# Mutating an antibody against a Thiothrix endonuclease domain protein

The target is an endonuclease domain-containing protein from Thiothrix. The site takes in a strand running from residue 83 to 88 and the helices beside it. The binder is an antibody Fv.

Target: MHRDLARNLRKNMTTPEQQLWATLRKRQLDGYRFRRQTPLGRYIADFVCLEARLVIELDGNHHHNQQGYDHERNHWMQQQNFRVLRFWNYEIQRHPETIIQQIRQALHHQS

Starting antibody: VH: QVQLVQSGAEVKKPGASVKVSCKASGYTFTLHPLHWVRQAPGQGLEWMGTIIPYNGKTNYAQKFQGRVSMTRDTSTSTVYMELSSLRYEDTAVYYCARLPLGISYVDPNDDDLRQSYWGQGTLVTVSS VL: QSVLTQPASVSGSPGQSITISCTGTSSDIDAGFPVSWYQQHPGKAPKLMIYEVSKRPSGVSSRFSGSKSGNTASLTISGLQAEDEADYYCFSPGKGDTTVFGGGTKLTVL

Predicted structure:
């Protein structure tokens, strides 16, 4: 069930997801491998780098009413030792270079 | 902690230019956009523009297009705002600010990305 | 070019609740762009009270809450106290990299 849903989501990516994927795919970002729409437990991650244990989630402009679900999802992923970065879709469009640098920082686990 | 420290007050004549600096510290300068906001005496906040320190890209409010220039120096973690052809109406306190970016880590103790940080403000007075 | 419209002033008595409105357009609030609220006391830099419509940064009292319906965002302050007397601004990004403050609302506590 989760694999079939993940496959369908991968076929129907939004424009911001396509834009981000174009930058992440094929180990383009410092050699790290990302997977898109990947089952993790009962959830589907928008993007994940398993080797860095980093999940990336994109929120649509109308996402603000889903805080409870997002809290439980993020907490579960943290319990599985994933770090989660969430971006609003409009940030990808406004500051694509800033967003990529935020992701790069997270991949290197540098503070 | 995150700090934004601005250059001191200035008095200018109409027609002149002013350049205000804002030095950032306590965070990775290139990861956050910086905003410039002004406030004339007794008036509200007026957004002037944003600069992205990573690549220097700017976005200006239409009212200031053609008179404002924002730049940055990544080696000193400093942004600059220059306003030209000054008028009496440009008398204001000018702020630089780091405002919340629409991103977050899932860390219940990390609130930095959900805060605003403002410089102390720079009074620019335009008088003859 | 986006415009965020706020009432010029609101007032309330200590202990009461008040609501400040911020009405935008289809190119900002109704398009789902997040709204922030800033408090400013005289002579001070603004302080963030609400981000992403309804979220509070650390250190902001739960008496402050935010909401949105259509193209109108609202800041509600319950249990009014004298120190809440200040100017309040809504703030939102919009389409085309636009960003704007509302005109501001002076809150008086009577």
């Amino acid at each position: 069930m989760h694999r079939d849903l993940a496959r369908n989501l991968r076929k129907n990516m939004t424009t911001p997801e396509q834009q981000l994927w174009a930058t992440l795919r094929k180990r383009q970002l410092d050699g790290y491998r990302f997977r898109r729409q990947t089952p993790l437990g009962r959830y589907i991650a928008d993007f994940v780098c398993l080797e860095a244990r980093l999940v990336i989630e994109l929120d649509g402009n109308h996402h603000h009413n889903q805080q409870g679900y997002d809290h439980e999802r993020n907490h579960w992923m943290q319990q599985q030792n994933f770090r989660v970065l969430r971006f609003w879709n409009y940030e990808i469009q406004r500051h694509p270079e800033t967003i990529i640098q935020q992701i790069r920082q997270a991949l290197h686990h540098q503070s | 902690q995150v700090q934004l420290v601005q250059s001191g007050a200035e008095v200018k004549k109409p027609g002149a230019s002013v350049k205000v600096s804002c030095k950032a510290s306590g965070y990775t300068f290139t990861l956050h956009p910086l905003h410039w906001v002004r406030q004339a005496p007794g008036q509200g906040l007026e957004w002037m523009g944003t600069i992205i320190p990573y690549n220097g890209k700017t976005n200006y409010a239409q009212k200031f297009q053609g008179r404002v220039s924002m730049t940055r120096d990544t080696s000193t973690s400093t942004v600059y705002m220059e306003l030209s052809s000054l008028r009496y109406e440009d008398t204001a306190v000018y702020y630089c600010a780091r405002l919340p970016l629409g991103i977050s880590y899932v860390d219940p103790n990390d609130d930095d990305l959900r805060q605003s940080y403002w410089g102390q403000g720079t009074l620019v007075t335009v008088s003859s | 070019q986006s415009v965020l419209t706020q009432p010029a002033s609101v007032s309330g008595s200590p202990g009461q609740s008040i609501t400040i409105s911020c009405t935008g357009t289809s190119s900002d609030i109704d398009a789902g762009f997040p709204v922030s609220w800033y408090q400013q006391h005289p002579g001070k830099a603004p302080k963030l009270m609400i981000y992403e419509v309804s979220k509070r940064p650390s250190g902001v009292s739960s008496r402050f809450s935010g909401s949105k319906s259509g193209n109108t965002a609202s800041l509600t302050i319950s249990g009014l106290q004298a120190e809440d007397e200040a100017d309040y601004y809504c703030f939102s990004p919009g389409k085309g990299d636009t960003t704007v403050f509302g005109g501001g609302t002076k809150l008086t506590v009577l």

Every structure and binding effect described here is computed, not measured. Antibody residues are marked HC (heavy chain) or LC (light chain) and numbered sequentially along each chain; unmarked residues are the target's. Each variant is built on and compared with the template, the best design so far.

## HC I103F/Y105W/V106Y and LC F33L

HC Ile103 rests on Phe87, Ile99 and Gln102, HC Tyr105 on Leu85 and Ala106, and HC Val106 on Asn74, Gln78 and Val84. LC Phe33 touches Tyr90. The predicted binding outcome is a large loss.

HC Trp105 reaches more of the strand and LC Leu33 keeps Tyr90, but HC Phe103 loses Ile99. The larger rings may fit this surface poorly, though the contacts hardly explain such a drop.

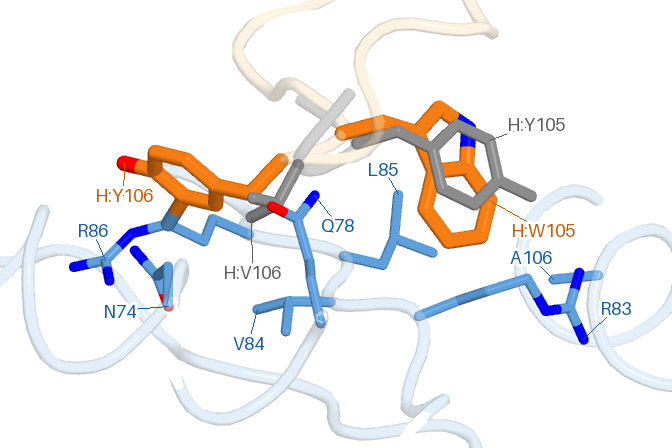
HC V106Y/Y105W beside Gln78, Arg83, Val84 and Leu85, with old side chains gray, new ones orange and target residues blue. In every panel, a dashed line is a polar contact in that particular model; the text counts only contacts that most of the models share.

## HC I52V/G102D and LC P34A/D97Q

HC Ile52 touches His95, while the HC Gly102 backbone hydrogen-bonds to Trp88 and Glu91. LC Pro34 meets Tyr90, and LC Asp97 forms a salt bridge with Arg94. Predicted binding falls sharply.

No reliable bound structure emerges. Placing an acid near Glu91 while removing one from Arg94 plausibly hurts at both spots.

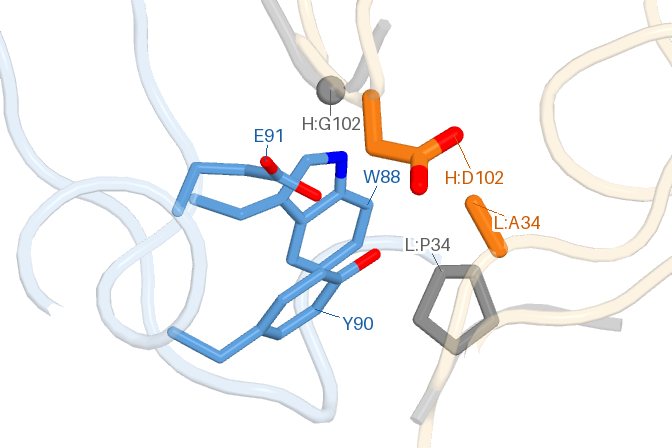
HC G102D and LC P34A with Trp88, Tyr90 and Glu91.

## HC G102E/P108D and LC S54Y/T98V

Alongside the backbone bonds of HC Gly102, LC Ser54 hydrogen-bonds to Gln67. HC Pro108 only grazes Gln78, as LC Thr98 does Arg94. The modelled complex is likely far looser than the template's.

Its arrangement is uncertain. HC position 102 may lack room for a side chain, especially one that repels Glu91.

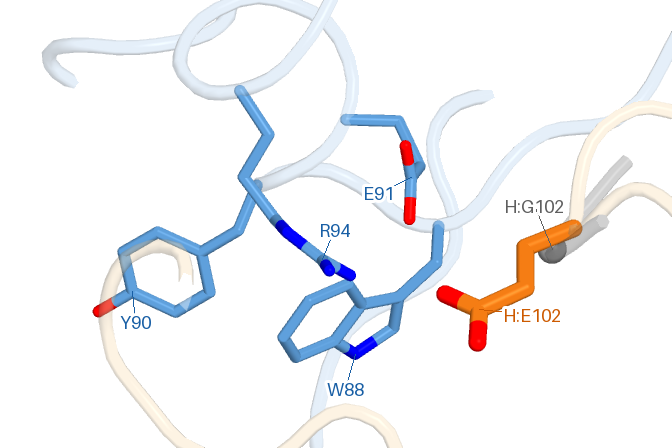
HC G102E with Trp88, Tyr90, Glu91 and Arg94.

## HC P33V/G102Y/Y105I and LC A31T

HC Pro33 lies against His95 and Thr98, HC Gly102 bonds to Trp88 and Glu91, and HC Tyr105 covers Leu85 and Ala106. LC Ala31 brushes Asn61 and His62. This variant is predicted to bind much less tightly.

It too cannot be placed with confidence. Tyrosine is neutral, so if HC position 102 is responsible, charge is not the whole story.

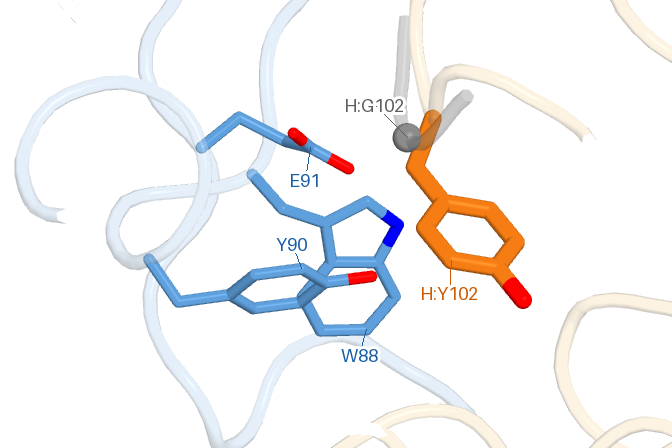
HC G102Y with Trp88, Tyr90 and Glu91.

## HC L31T/P33Y/V106T/D107N

HC Leu31 contacts Gln101, Gln102 and Gln105, and HC Pro33 contacts His95 and Thr98. HC Val106 pairs with the Val84 backbone, while HC Asp107 skims Gln78. This variant outperforms the template in predicted binding and replaces it.

HC Tyr33 keeps proline's partners and adds packing and a hydrogen bond with Glu91. HC Thr106 adds a bond to the Val84 backbone, HC Thr31 retains a backbone bond to Gln102, and HC Asn107 makes no lasting contact. The new hydroxyls may outweigh bonds lost elsewhere to Gln101 and Arg94, although no mutation is tested alone.

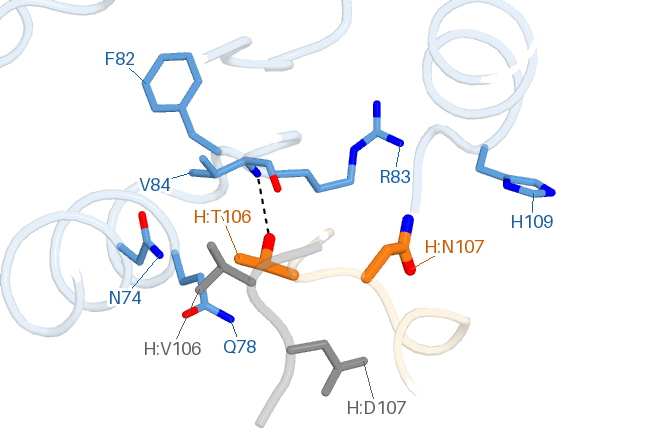
HC V106T/D107N with Gln78, Phe82, Arg83 and Val84.

## HC Y33Q/I52N/Y105L and LC F33D

HC Tyr33 bonds to Glu91, HC Ile52 touches His95 and Glu97, and LC Phe33 meets Tyr90. HC Tyr105 now lies along Arg83 to Leu85, hydrogen-bonding to Arg83. In the prediction, the variant engages the target far less strongly.

No dependable binding mode appears. Removing all three rings probably strips away too much packing surface.

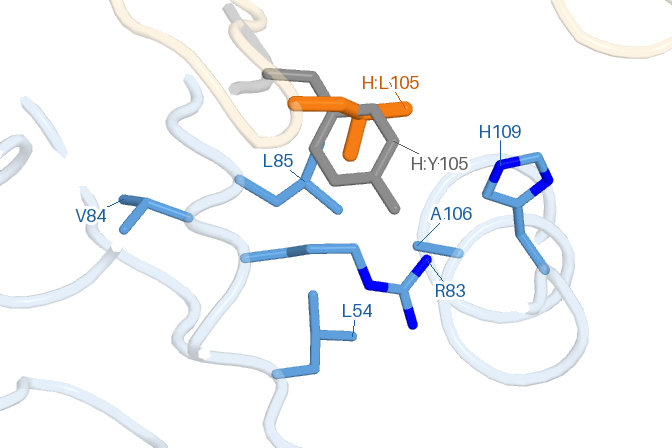
HC Y105L with Arg83, Val84, Leu85 and Ala106.

## HC T28S/Y54L/L101F/L113Y

HC Tyr54 sits against Glu97 and Gln101, and HC Leu101 against Thr98 and Gln102. HC Thr28 and HC Leu113 lightly touch Gln105 and Gln102, respectively. The computed outcome is a heavy loss of binding.

The antibody shifts. HC Leu54 moves to Gln101 and Gln102, HC Phe101 merely brushes Trp88 and Tyr90, and HC Thr31 loses its hold on the glutamines. The ring may be too bulky for leucine's place against the helix.

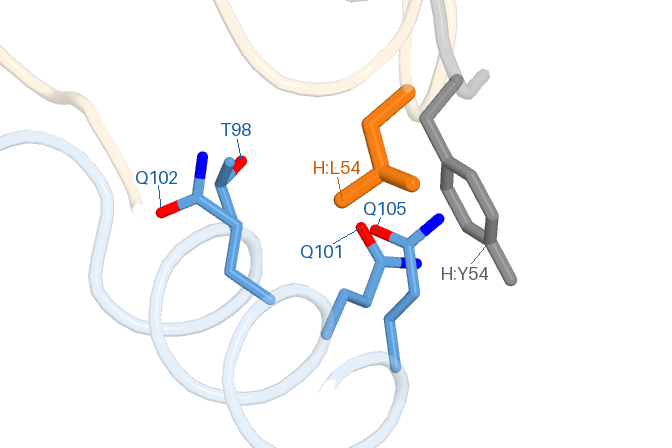
HC Y54L near Thr98, Gln101 and Gln102, with the old binder laid onto the new pose.

## HC H32Y/I52H/L113Q and LC F33M

HC His32 and HC Leu113 both graze Gln102. HC Ile52 contacts His95 and Glu97, and LC Phe33 contacts Tyr90. Predicted binding goes steeply downward.

LC Met33 keeps Tyr90, but HC His52 trades its partners for Thr98. Hydrogen bonds from HC Gly102 to Glu91 and from HC Tyr105 to Arg83 disappear, suggesting that the disturbance spreads into CDR-H3.

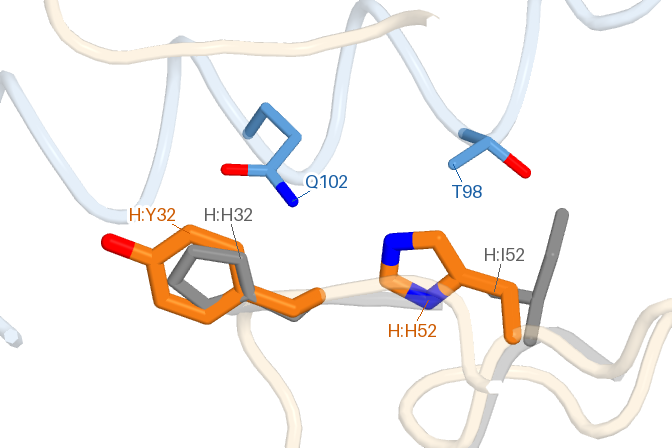
HC I52H/H32Y near Thr98 and Gln102, with the old binder laid onto the new pose.

## HC T106P and LC F33I/P93G

HC Thr106 bonds to Val84 through both backbone and side chain, while LC Phe33 and LC Pro93 lean on Tyr90. The predicted complex is likely much looser.

Its geometry is unresolved. Proline has neither an amide hydrogen nor a hydroxyl to offer Val84, and glycine leaves little to support Tyr90.

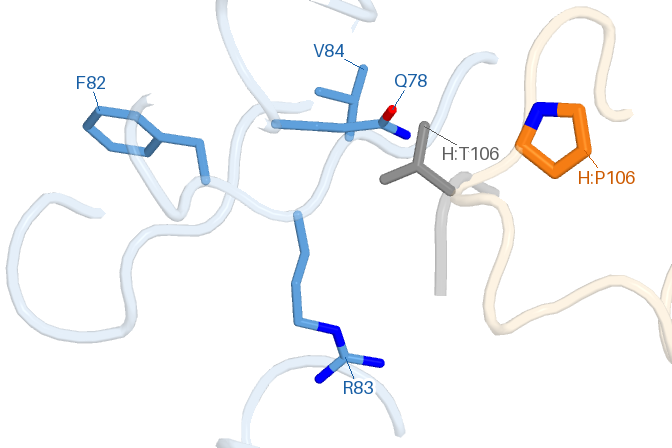
HC T106P with Gln78, Phe82, Arg83 and Val84.

## HC G102Q/T106A and LC I29V/D97N

HC Gly102 bonds to Trp88 and Glu91, HC Thr106 bonds to Val84, and LC Asp97 pairs with Arg94. LC Ile29 has no regular partner. This variant is expected to bind far less tightly.

HC Gln102 lies against Tyr90 and Glu91 without glycine's backbone bonds. HC Ala106 loses the Val84 bonds, and LC Asn97 touches Arg94 with no salt bridge. New contacts from HC Ser104 to Asp59 and Trp88 apparently cannot compensate.

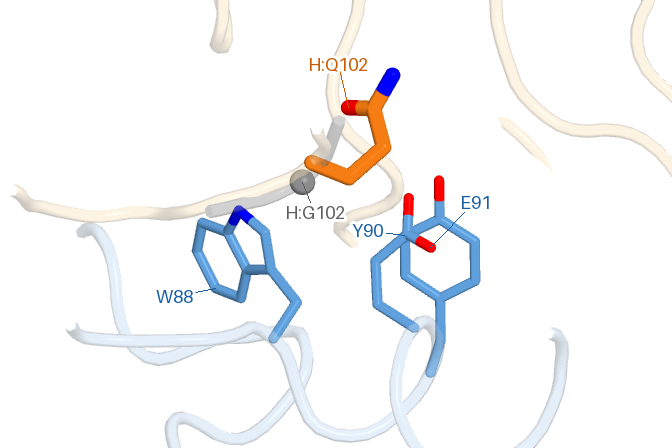
HC G102Q with Trp88, Tyr90 and Glu91.

## HC T30L/K57D/L101Y

HC Leu101 rests on Thr98 and Gln102. HC Thr30 skims Thr98 and Gln101, and HC Lys57 skims Arg94 and Glu97. The variant badly underperforms the template in predicted binding.

No convincing complex forms in the model. A ring at HC position 101 is again a suspect, and the new aspartate might repel Glu97.

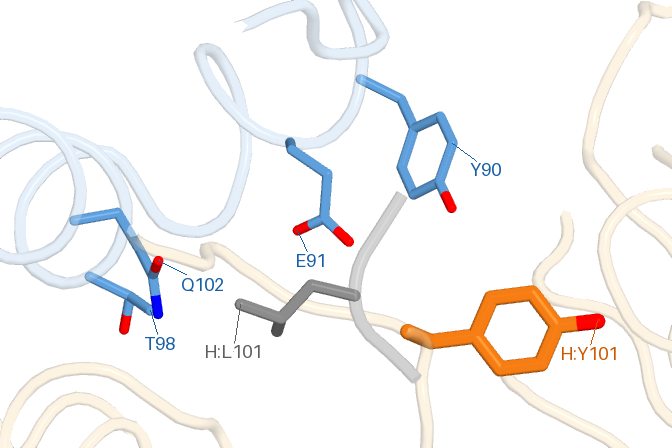
HC L101Y near Glu91, Thr98 and Gln102, with the variant laid onto the earlier design's pose.

## HC Y33F and LC P93R/G94S/D97N

HC Tyr33 bonds to Glu91, and LC Pro93 touches Tyr90. The LC Gly94 backbone and the LC Asp97 carboxylate both hold Arg94. Modelled engagement is much weaker than the template's.

The antibody's placement is unreliable. Phenylalanine lacks the hydroxyl for Glu91, and CDR-L3 becomes more positive, which probably sits badly with Arg94.

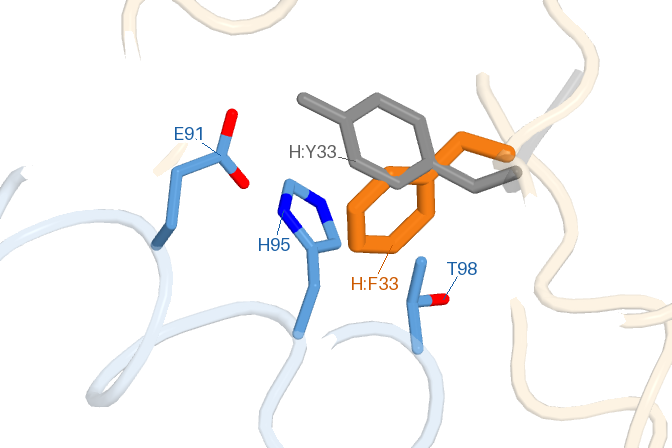
HC Y33F near Glu91, His95 and Thr98, with the variant laid onto the earlier design's pose.

## HC H32F/Y54A/T58A and LC F33E

HC His32 brushes Thr98 and Gln102, HC Tyr54 contacts Glu97 and Gln101, and HC Thr58 has no steady partner. LC Phe33 lies on Tyr90. The predicted outcome is a gain, making this the new template.

LC Glu33 swaps Tyr90 for a salt bridge with Arg94, which also gains a backbone bond from LC Gly96. HC Ala54 keeps Glu97, HC Thr30 picks up Gln101, and the other mutated positions stay peripheral. Charge pairing may contribute, though the earlier LC F33D variant, with different accompanying mutations, fared poorly.

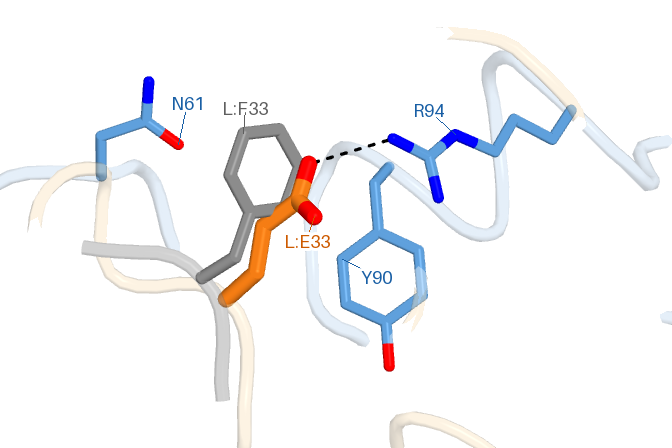
LC F33E with Asn61, Tyr90 and Arg94.

## HC Y105L/P108Y and LC G94A

HC Tyr105 now contacts Asn74, Val84 and Arg86, pairing backbones with the latter. HC Pro108 grazes Gln78, and the LC Gly94 backbone bonds to Arg94. Predicted binding drops a long way.

The model finds no trustworthy arrangement. Leucine may cover the strand less well than tyrosine, and alanine may disfavor a turn that glycine allows.

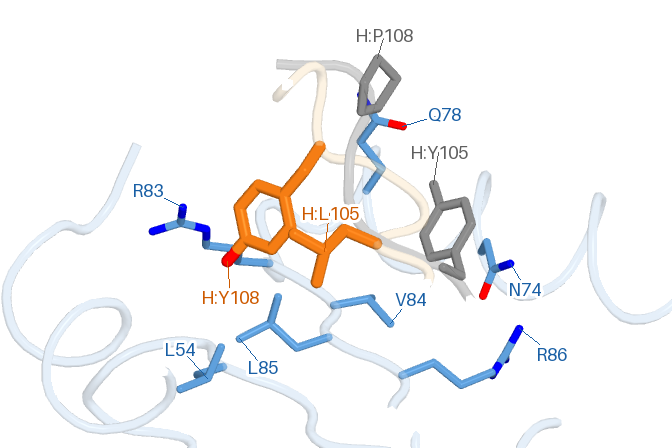
HC Y105L/P108Y near Gln78, Val84 and Arg86, with the variant laid onto the earlier design's pose.

## HC P53A/P108I and LC T99D

HC Pro108 makes only glancing contact with Gln78, and neither HC Pro53 nor LC Thr99 steadily touches the target. The predicted complex is likely tighter, and these mutations are kept.

HC Ile108 settles against Arg83, and LC Asp99 forms a salt bridge with Arg94, which loses its bond to LC Gly96. HC Ala53 stays out of contact, while HC Asn107 now pairs with the Val84 backbone. Longer strand pairing and the added charge could both help.

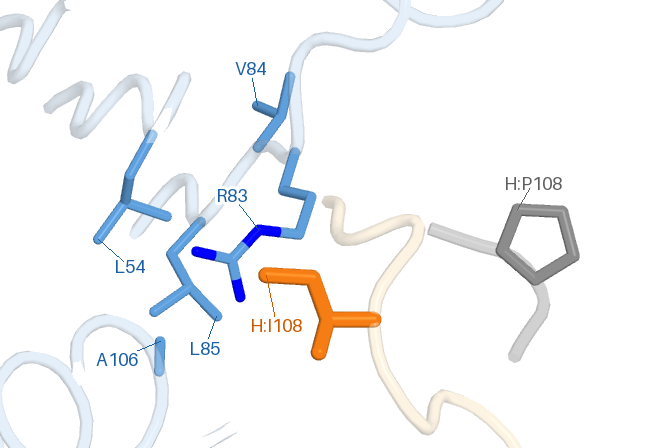
HC P108I near Arg83, Val84 and Leu85, with the old binder laid onto the new pose.

## The final design

The best design carries HC L31T/H32F/P33Y/P53A/Y54A/T58A/V106T/D107N/P108I and LC F33E/T99D. It is predicted to bind far better than the starting antibody, with a confidently modelled interface.

Final antibody: VH: QVQLVQSGAEVKKPGASVKVSCKASGYTFTTFYLHWVRQAPGQGLEWMGTIIAANGKANYAQKFQGRVSMTRDTSTSTVYMELSSLRYEDTAVYYCARLPLGISYTNINDDDLRQSYWGQGTLVTVSS VL: QSVLTQPASVSGSPGQSITISCTGTSSDIDAGEPVSWYQQHPGKAPKLMIYEVSKRPSGVSSRFSGSKSGNTASLTISGLQAEDEADYYCFSPGKGDTDVFGGGTKLTVL

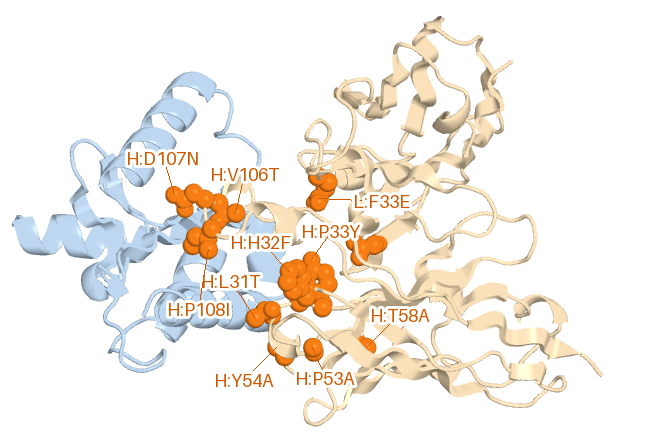
The whole final complex, with the target pale blue, the binder pale orange and side chains that differ from the start as orange spheres.

## What this target wants

Mutations always came in groups, so preferences at single positions are inferences. The predictions favor a CDR-H3 that pairs its backbone with Val84, Arg86 and Trp88. That means glycine at HC 102, tyrosine at HC 105, and small polar residues at HC 104, 106 and 107. Aliphatic side chains suit HC 101, 103 and 108, facing Thr98, Phe87 and Arg83.

Along the helices, they favor HC Tyr33 for Glu91, HC Ile52 for His95 and HC Thr31 against the glutamines. LC Pro34 and LC Pro93 support Tyr90, and LC Glu52 bonds to Trp88. Arg94 suits acids at LC 97 and 99; the LC Glu33 salt bridge does not persist in the final model.

The predictions argue against any side chain at HC 102, rings at HC 101, replacing HC Tyr105, proline at HC 106 and neutralizing LC Asp97.